# Mutating a minibinder against a Fic/DOC family protein

The target is a Fic/DOC family protein from Micrococcales, or possibly one domain of it.

Target sequence: MDEAEGALAFARLVQLSDHEAPSTRDLAELCGIHRHLFQDVYDWAGTPRIVDIRKNTPGAEHFLPWSMIERASAFAFDELRADDHLRGMDRTRFVERLAHHFDAINYIHPFREGNGRAQRVLWGRIAEDAGRRLDWRSIDSTTNVAACRAASERQDFEPLLALFDDVVVDAT

Starting binder, 63 residues: MKETIKDIISLLAFVKYLIKLLKKEGSDIANDQRKALKNYYKYLLVRLIRALKEYIDSVANNN

Predicted structure:
């Protein structure tokens, strides 16, 4: 995303914080967040992809087939709901379950672009409802990508757990 | 412990659904789409094995 597109999405993020949005905690909410953030950037903002795309690495496999996005999302978000949206957990358990559900939902990759930004908004809302805050300012893009790929491709959760241990902060 | 069992049951049901889907799609499915769906199935199997190991460890430590 170039600087102009980044600035437009950031302005929309600030605007979203000022507007209460429906809180369904599912694919519909993620689509609504994506539409809000990227409505000035992509004409398909808020719409799950209907094409199959490859991961951005040499020799990479395709992401989940687009035809599976709705069913996989329903499954992943039902798992999160069964975990009571991370409420009532001590910090150690919260970080562990956050990493678990984050990885499952991130695997789906429902949009052509803008998945990370939209997911961070969703997880920020979920964390706040559970009495926690997420502060991404200390995490650079390279660290984020490496942690996510370790979890989704190798089921090595240690980098993602370390990432969330830094990201989860006390409310100020 | 009850939440771990629920996770196992839910994963099993979804894995069974994916197996049926893979069989039903047959030879007409593009190899890259079929491969991606198989990768998701394998990904879920690893999560299932992990959930089973955590459950077994929990039972062993509580007894």
């Amino acid at each position: 995303m170039d600087e102009a597109e980044g600035a437009l999405a950031f302005a929309r993020l600030v605007q979203l914080s000022d507007h209460e949005a429906p809180s369904t905690r599912d694919l519909a909410e993620l689509c609504g967040i994506h539409r809000h953030l990227f409505q000035d950037v992509y004409d398909w903002a808020g719409t799950p992809r209907i094409v199959d795309i490859r991961k951005n690495t040499p020799g990479a496999e395709h992401f989940l087939p687009w035809s599976m996005i709705e069913r996989a999302s329903a499954f992943a978000f039902d798992e999160l709901r069964a975990d009571d949206h991370l409420r009532g957990m001590d910090r150690t358990r919260f970080v562990e379950r956050l990493a678990h559900h984050f990885d499952a939902i991130n695997y789906i990759h429902p949009f052509r672009e803008g998945n990370g930004r939209a997911q961070r908004v969703l997880w920020g809302r979920i964390a706040e409802d559970a009495g926690r805050r997420l502060d991404w300012r200390s995490i650079d893009s390279t660290t984020n990508v490496a942690a996510c790929r370790a979890a989704s491709e190798r089921q090595d959760f240690e980098p993602l757990l370390a990432l969330f241990d830094d990201v989860v902060v006390d409310a100020t | 412990m009850k939440e771990t069992i629920k996770d196992i049951i839910s994963l099993l049901a979804f894995v069974k659904y994916l197996i049926k889907l893979l069989k039903k799609e047959g030879s007409d499915i593009a190899n890259d789409q079929r491969k991606a769906l198989k990768n998701y199935y394998k990904y879920l199997l690893v999560r299932l094995i992990r959930a089973l190991k955590e459950y077994i460890d929990s039972v062993a430590n509580n007894n």

The site on the target combines helical residues, including Met68, Arg71, Phe75, Glu79, His100, Asp103 and Tyr107, with loop residues such as His62, Pro65 and Gln155. The binder faces it with two helices.

Every structure and binding effect described here is computed, not measured. Each mutant is made from the template, the best binder so far, and compared with it.

## 1. D7A/F14E/D57E

Problem: I'm deciding whether to order D7A/F14E/D57E. Is it predicted to bind better or worse than the starting binder?

Solution: Better; predicted binding improves. On binder helix 1, Ala7 removes a negative charge near target Glu79, at the cost of a salt bridge to target Arg97. Binder Glu14 replaces packing against target Arg71 with a salt bridge, while position 57 makes no lasting contact. The credit cannot be divided, and all three mutations enter the template.

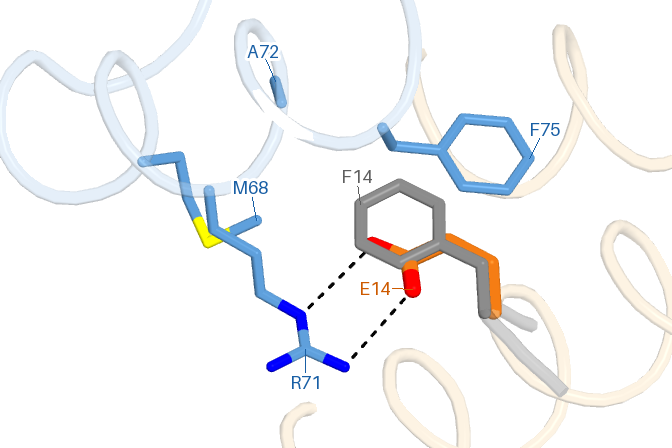
F14E beside target Arg71 and Phe75, with the old side chain gray, the new one orange and target residues blue. In every panel, a dashed line is a polar contact in that particular model; the description keeps to bonds found in a majority of the models.

## 2. L11F

Problem: Would L11F help or hurt the interaction?

Solution: Hurt, and badly, in the prediction. Binder Leu11 rests against target Phe75. The larger ring also reaches target Glu79, and binder Asp32 loses its salt bridge to target Arg54. The ring may fit awkwardly in this template, which keeps Leu11.

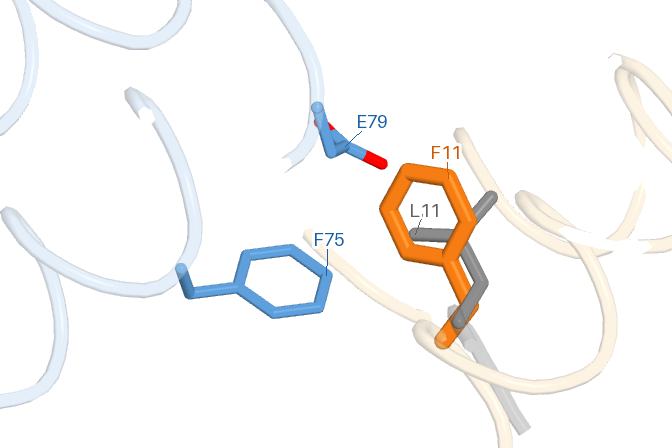
L11F with target Phe75 and Glu79.

## 3. R47K

Problem: Is R47K predicted to improve on the template?

Solution: No, the two are roughly equal. On helix 2, binder Arg47 hydrogen-bonds to target His100 and forms a salt bridge with target Asp103, whereas lysine only grazes target Ala104. The contacts do not explain this tolerance, though keeping a positive charge may be enough. Arg47 stays.

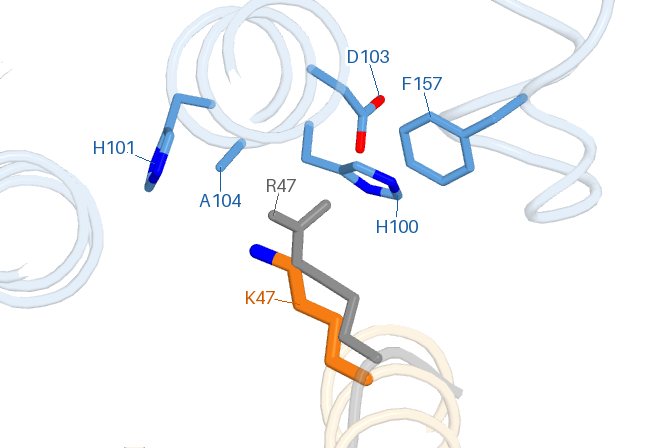
R47K with target His100, Asp103 and Ala104.

## 4. L11F/E14F/D32I

Problem: Is binding gained or reduced with L11F/E14F/D32I?

Solution: Gained, as computed. Binder Phe11 now lies against target Arg71, Ala72 and Phe75, and binder Phe14 trades a salt bridge for packing against target Met68 and Arg71. On helix 2, Ile32 keeps contact with target His62 but gives up the bridge to Arg54. Since L11F alone fares badly, its effect appears to depend on the accompanying mutations. All three carry forward.

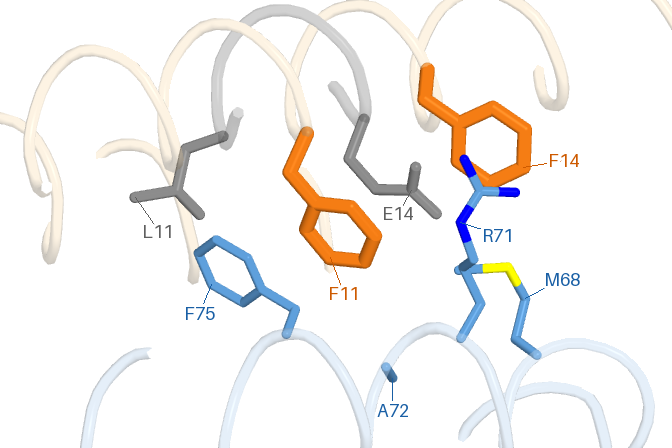
L11F and E14F near target Met68, Arg71 and Phe75, with the old binder laid onto the new pose.

## 5. I8L/I32V/R47L

Problem: Might I8L/I32V/R47L be expected to bind more poorly?

Solution: Yes, much poorer binding is expected, and no reliable complex emerges. The mutations at binder Ile8, beside target Phe75, and binder Ile32, beside target His62, are conservative. Losing the positive charge facing target Asp103 is the likelier cause, though it is not isolated.

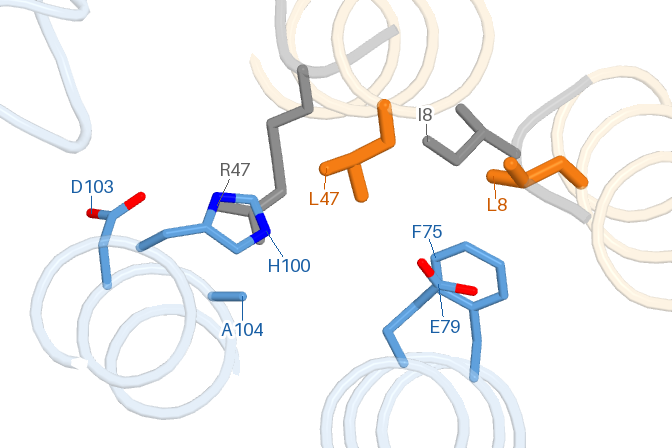
R47L and I8L with target Phe75, His100 and Asp103.

## 6. A7D

Problem: Should A7D bind better or worse than the template?

Solution: Worse; predicted binding drops. Binder Ala7 brushes target Phe75 and Glu79, and aspartate brushes only Phe75. That difference explains little, but Asp7 sits near target Glu79 in the starting binder, so charge repulsion is plausible. Ala7 stays.

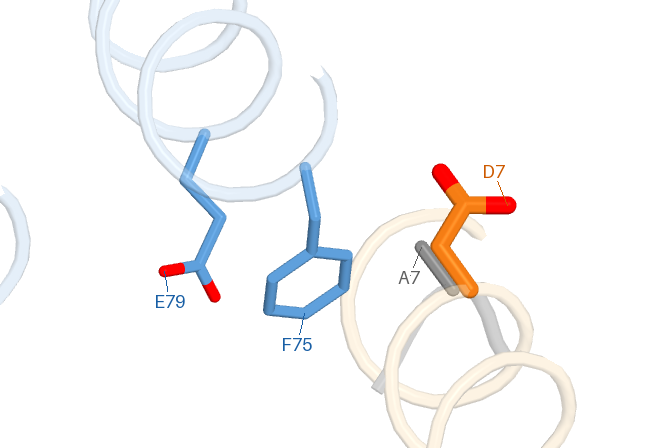
A7D with target Phe75 and Glu79.

## 7. Y40K/L44R/R47P

Problem: Would Y40K/L44R/R47P help or hurt?

Solution: It is predicted to hurt severely, leaving the binder's placement uncertain. In the template, Tyr40 nestles among target Leu64, Ala72 and Tyr107, and binder Leu44 grazes target Phe75. Charges probably suit this largely nonpolar patch poorly, and proline may distort helix 2 as well as removing binder Arg47.

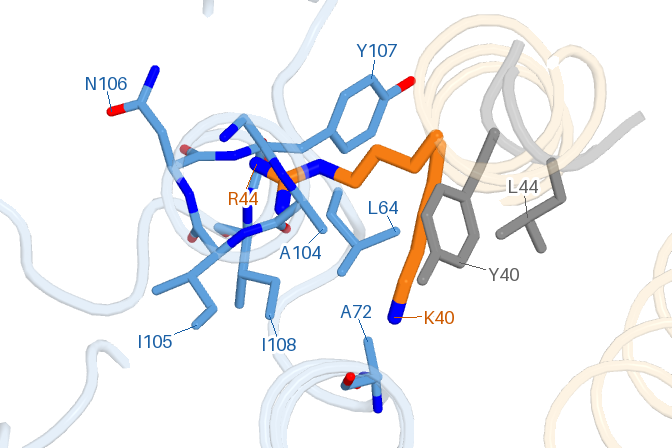
Y40K and L44R near target Leu64, Ala72 and Tyr107, with the mutant laid onto the template's pose.

## 8. L37Y

Problem: Is L37Y predicted to be an improvement?

Solution: No, a large step backward, with no dependable bound structure. Binder Leu37, on helix 2, fits against target Pro65 and Met68. This single mutation suggests that the spot cannot accommodate tyrosine's larger ring or its hydroxyl.

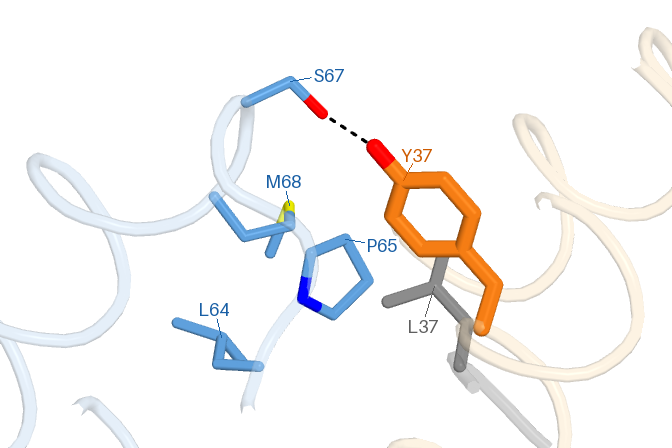
L37Y with target Pro65 and Met68.

## 9. V46A

Problem: Is binding gained or reduced with V46A?

Solution: Neither; modelled binding is about unchanged. Valine and alanine both touch target Gln155 from helix 2, so valine's extra bulk seems dispensable. Elsewhere, binder Tyr43 gains a hydrogen bond to the backbone of target Asp103, while binder Glu54 loses its salt bridge to target Arg93. The template keeps Val46.

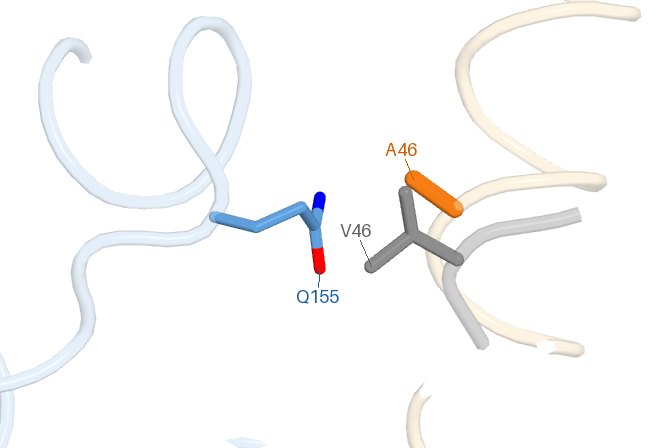
V46A with target Gln155.

## 10. A7L/F14W/A36W

Problem: Might A7L/F14W/A36W bind more poorly?

Solution: Yes, far poorer binding is expected, and the binder finds no convincing position. All three side chains grow. Binder Ala36 sits directly against target Pro65, so tryptophan could well collide with that loop, although the two helix 1 mutations may contribute.

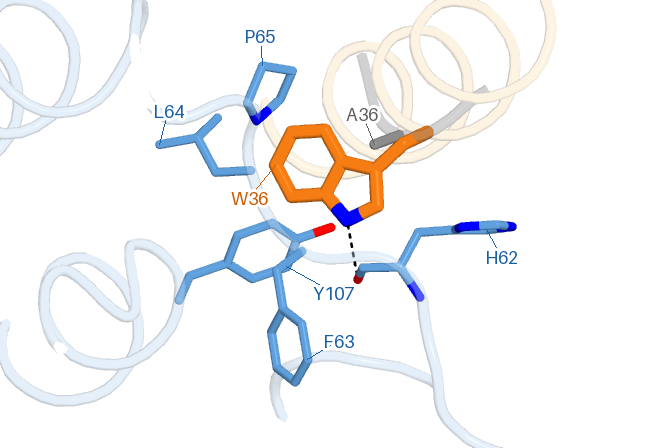
A36W with target His62, Pro65 and Tyr107.

## 11. Y43K

Problem: If I order Y43K, should I expect better or worse binding?

Solution: Much worse; predicted binding falls sharply. Binder Tyr43, on helix 2, hydrogen-bonds to target Asp103 and lies against it, Tyr107 and Gln155. Lysine still touches target Tyr107 and forms a salt bridge with Asp103, but binder Arg47 loses its own bridge there and its bond to the backbone of target His100. A new charge pair apparently cannot replace the ring's fit.

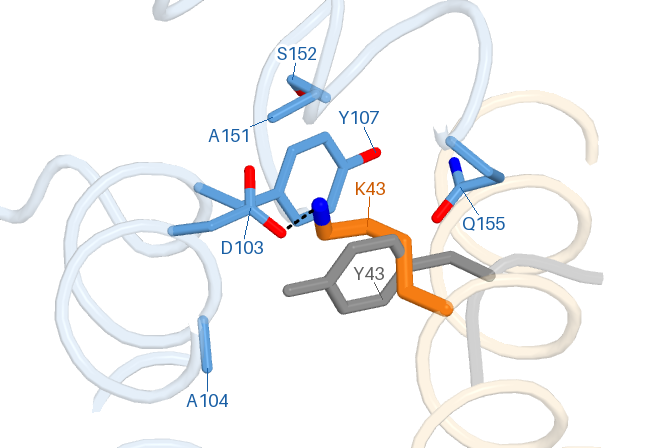
Y43K with target Asp103, Tyr107 and Gln155.

## 12. T4Y/Q33H/Y43M

Problem: Would T4Y/Q33H/Y43M help or hurt the interaction?

Solution: Hurt greatly, by prediction, with no trustworthy complex to inspect. Binder Thr4 only skims target Glu79 and Ala82, whereas binder Gln33 hydrogen-bonds to target Asp52. Methionine lacks the ring and hydroxyl of binder Tyr43, a likely cost given Y43K, but the blame may be shared.

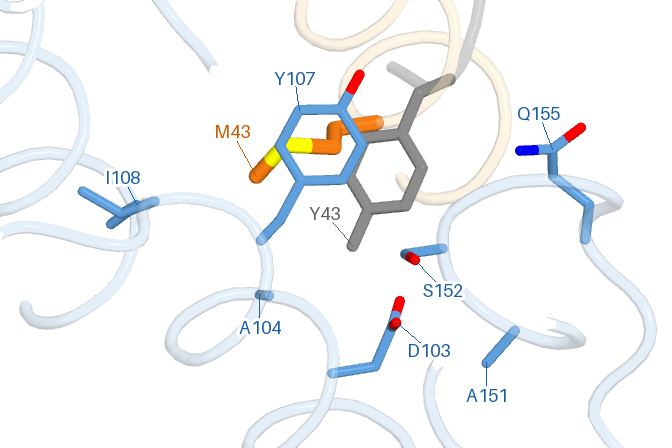
Y43M near target Asp103 and Tyr107, with the mutant laid onto the template's pose.

## 13. F14Y

Problem: Is F14Y predicted to improve on the template?

Solution: No, it is roughly equal. Either ring covers target Met68 and Arg71, so the hydroxyl seems to matter little, even though a backbone hydrogen bond appears between binder Tyr40 and target Tyr107. Phe14 stays.

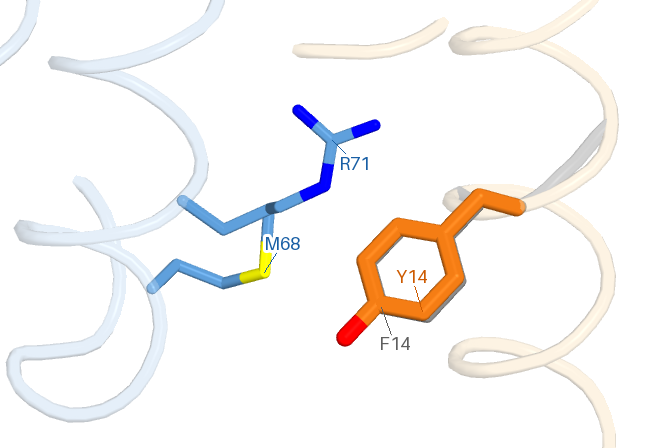
F14Y with target Met68 and Arg71.

## 14. F14Y/Q33R/R47E

Problem: Is binding gained or reduced with F14Y/Q33R/R47E?

Solution: Greatly reduced in the prediction, which settles on no clear arrangement. F14Y is tolerated alone, pointing to the other mutations. Binder Glu47 may be repelled by target Asp103, and binder Arg33 may not fit where glutamine meets target Asp52 and Pro65.

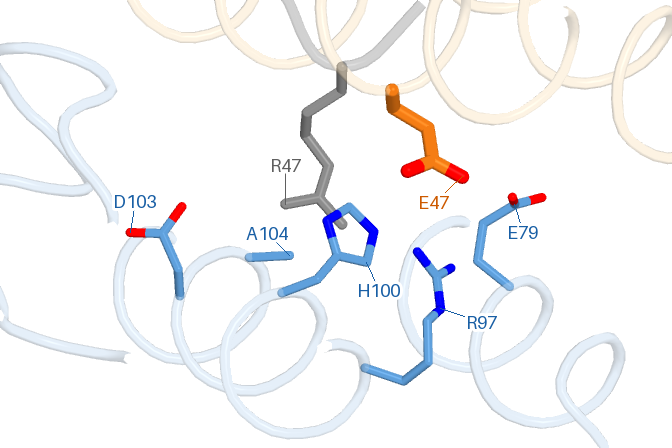
R47E with target Glu79, His100 and Asp103.

## 15. L18V/Q33E/Y43R

Problem: Might L18V/Q33E/Y43R be expected to bind more poorly?

Solution: Yes, much poorer binding is expected, and its geometry is unresolved. Valine shortens binder Leu18, which touches target Met68. Glutamate puts a like charge where binder Gln33 meets target Asp52, and arginine replaces the ring of binder Tyr43. Any of these could contribute.

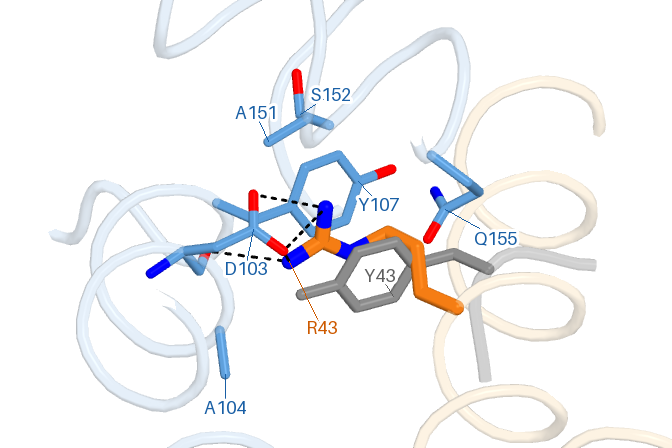
Y43R with target Asp103, Tyr107 and Gln155.

## 16. F14E/N39G/R47N

Problem: Should F14E/N39G/R47N bind better or worse than the template?

Solution: Far worse, as computed, with no reliable placement. Glycine cannot make binder Asn39's side-chain hydrogen bond to target Glu61 and may loosen helix 2. The binder also loses a ring beside target Met68 and a positive charge beside target Asp103. These effects cannot be separated.

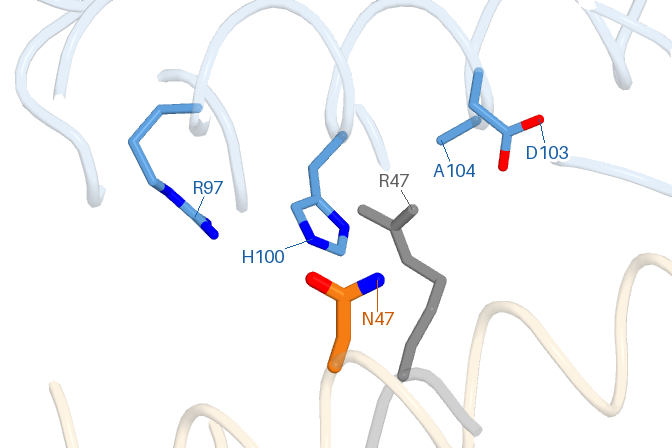
R47N with target His100 and Asp103.

## 17. F14M/A36K/R47P

Problem: Would F14M/A36K/R47P help or hurt?

Solution: Hurt; predicted binding falls steeply and the complex is ill-defined. Methionine replaces the ring facing target Met68 and Arg71, lysine may crowd target Pro65, and proline removes binder Arg47's charge while possibly bending its helix. No single cause is established.

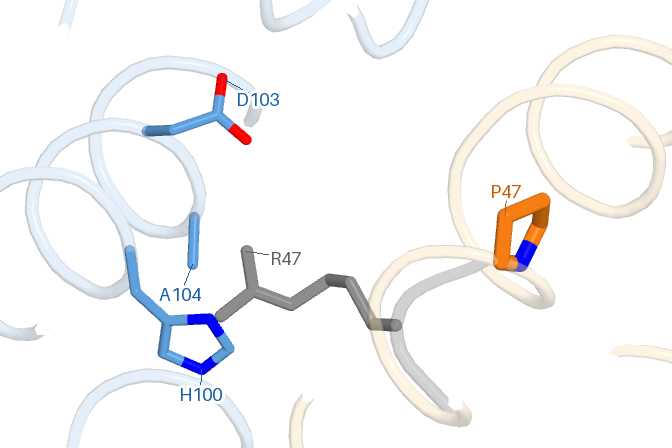
R47P near target His100 and Asp103, with the mutant laid onto the template's pose.

## 18. I8Y

Problem: Is I8Y predicted to be an improvement?

Solution: Yes, a predicted improvement. Binder Ile8, on helix 1, touches target Phe75. Tyrosine keeps that contact and reaches target Glu79, packing against it and donating a hydrogen bond. A ring with a polar tip seems well suited to this mixed surface. Binder Tyr40 and Tyr43 also gain backbone hydrogen bonds with target Tyr107 and Asp103, respectively. The mutation is kept.

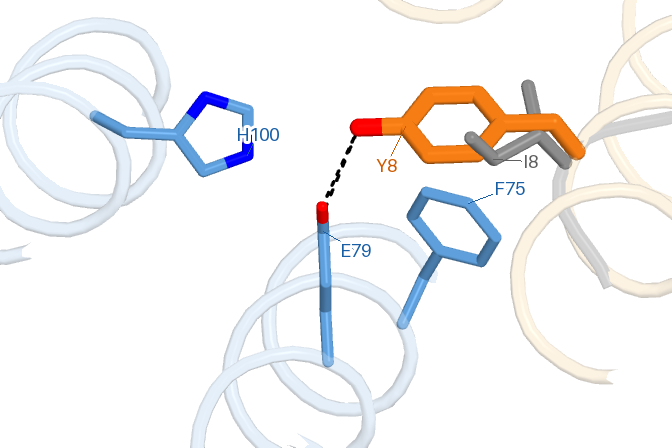
I8Y with target Phe75 and Glu79.

## What this target wants

Mutant 18 is the best design overall, predicted to bind far better than the start through a confidently modelled interface. Its net mutations are D7A/I8Y/L11F/D32I/D57E.

Final sequence: MKETIKAYISFLAFVKYLIKLLKKEGSDIANIQRKALKNYYKYLLVRLIRALKEYIESVANNN

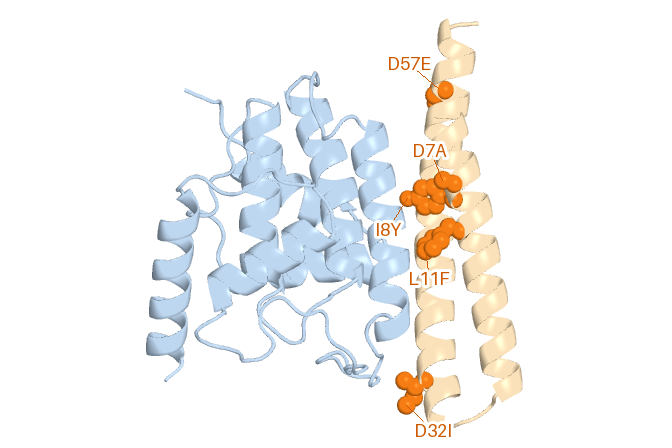
The final complex, with the target pale blue, the binder pale orange and side chains that differ from the start as orange spheres.

On binder helix 1, the predictions favor aromatic residues over the target's Met68, Arg71 and Phe75: tyrosine at 8, phenylalanine or tyrosine at 14, and phenylalanine at 11, the last favored only in the company of the changes at 14 and 32. Alanine is preferred to aspartate at 7.

On binder helix 2, they favor leucine at 37, tyrosine at 43 and a positive side chain, arginine or lysine, at 47. Position 46 accepts valine or alanine. Keeping binder Gln33, a small Ala36 and an aromatic Tyr40 also looks sensible, though that evidence comes from combined mutations.

The predictions argue against bulky residues beside target Pro65 and against replacing the ring of binder Tyr43. Less directly, they disfavor charges in the patch around binder Tyr40, acidic residues facing target Asp52 or Asp103, and proline or glycine within helix 2.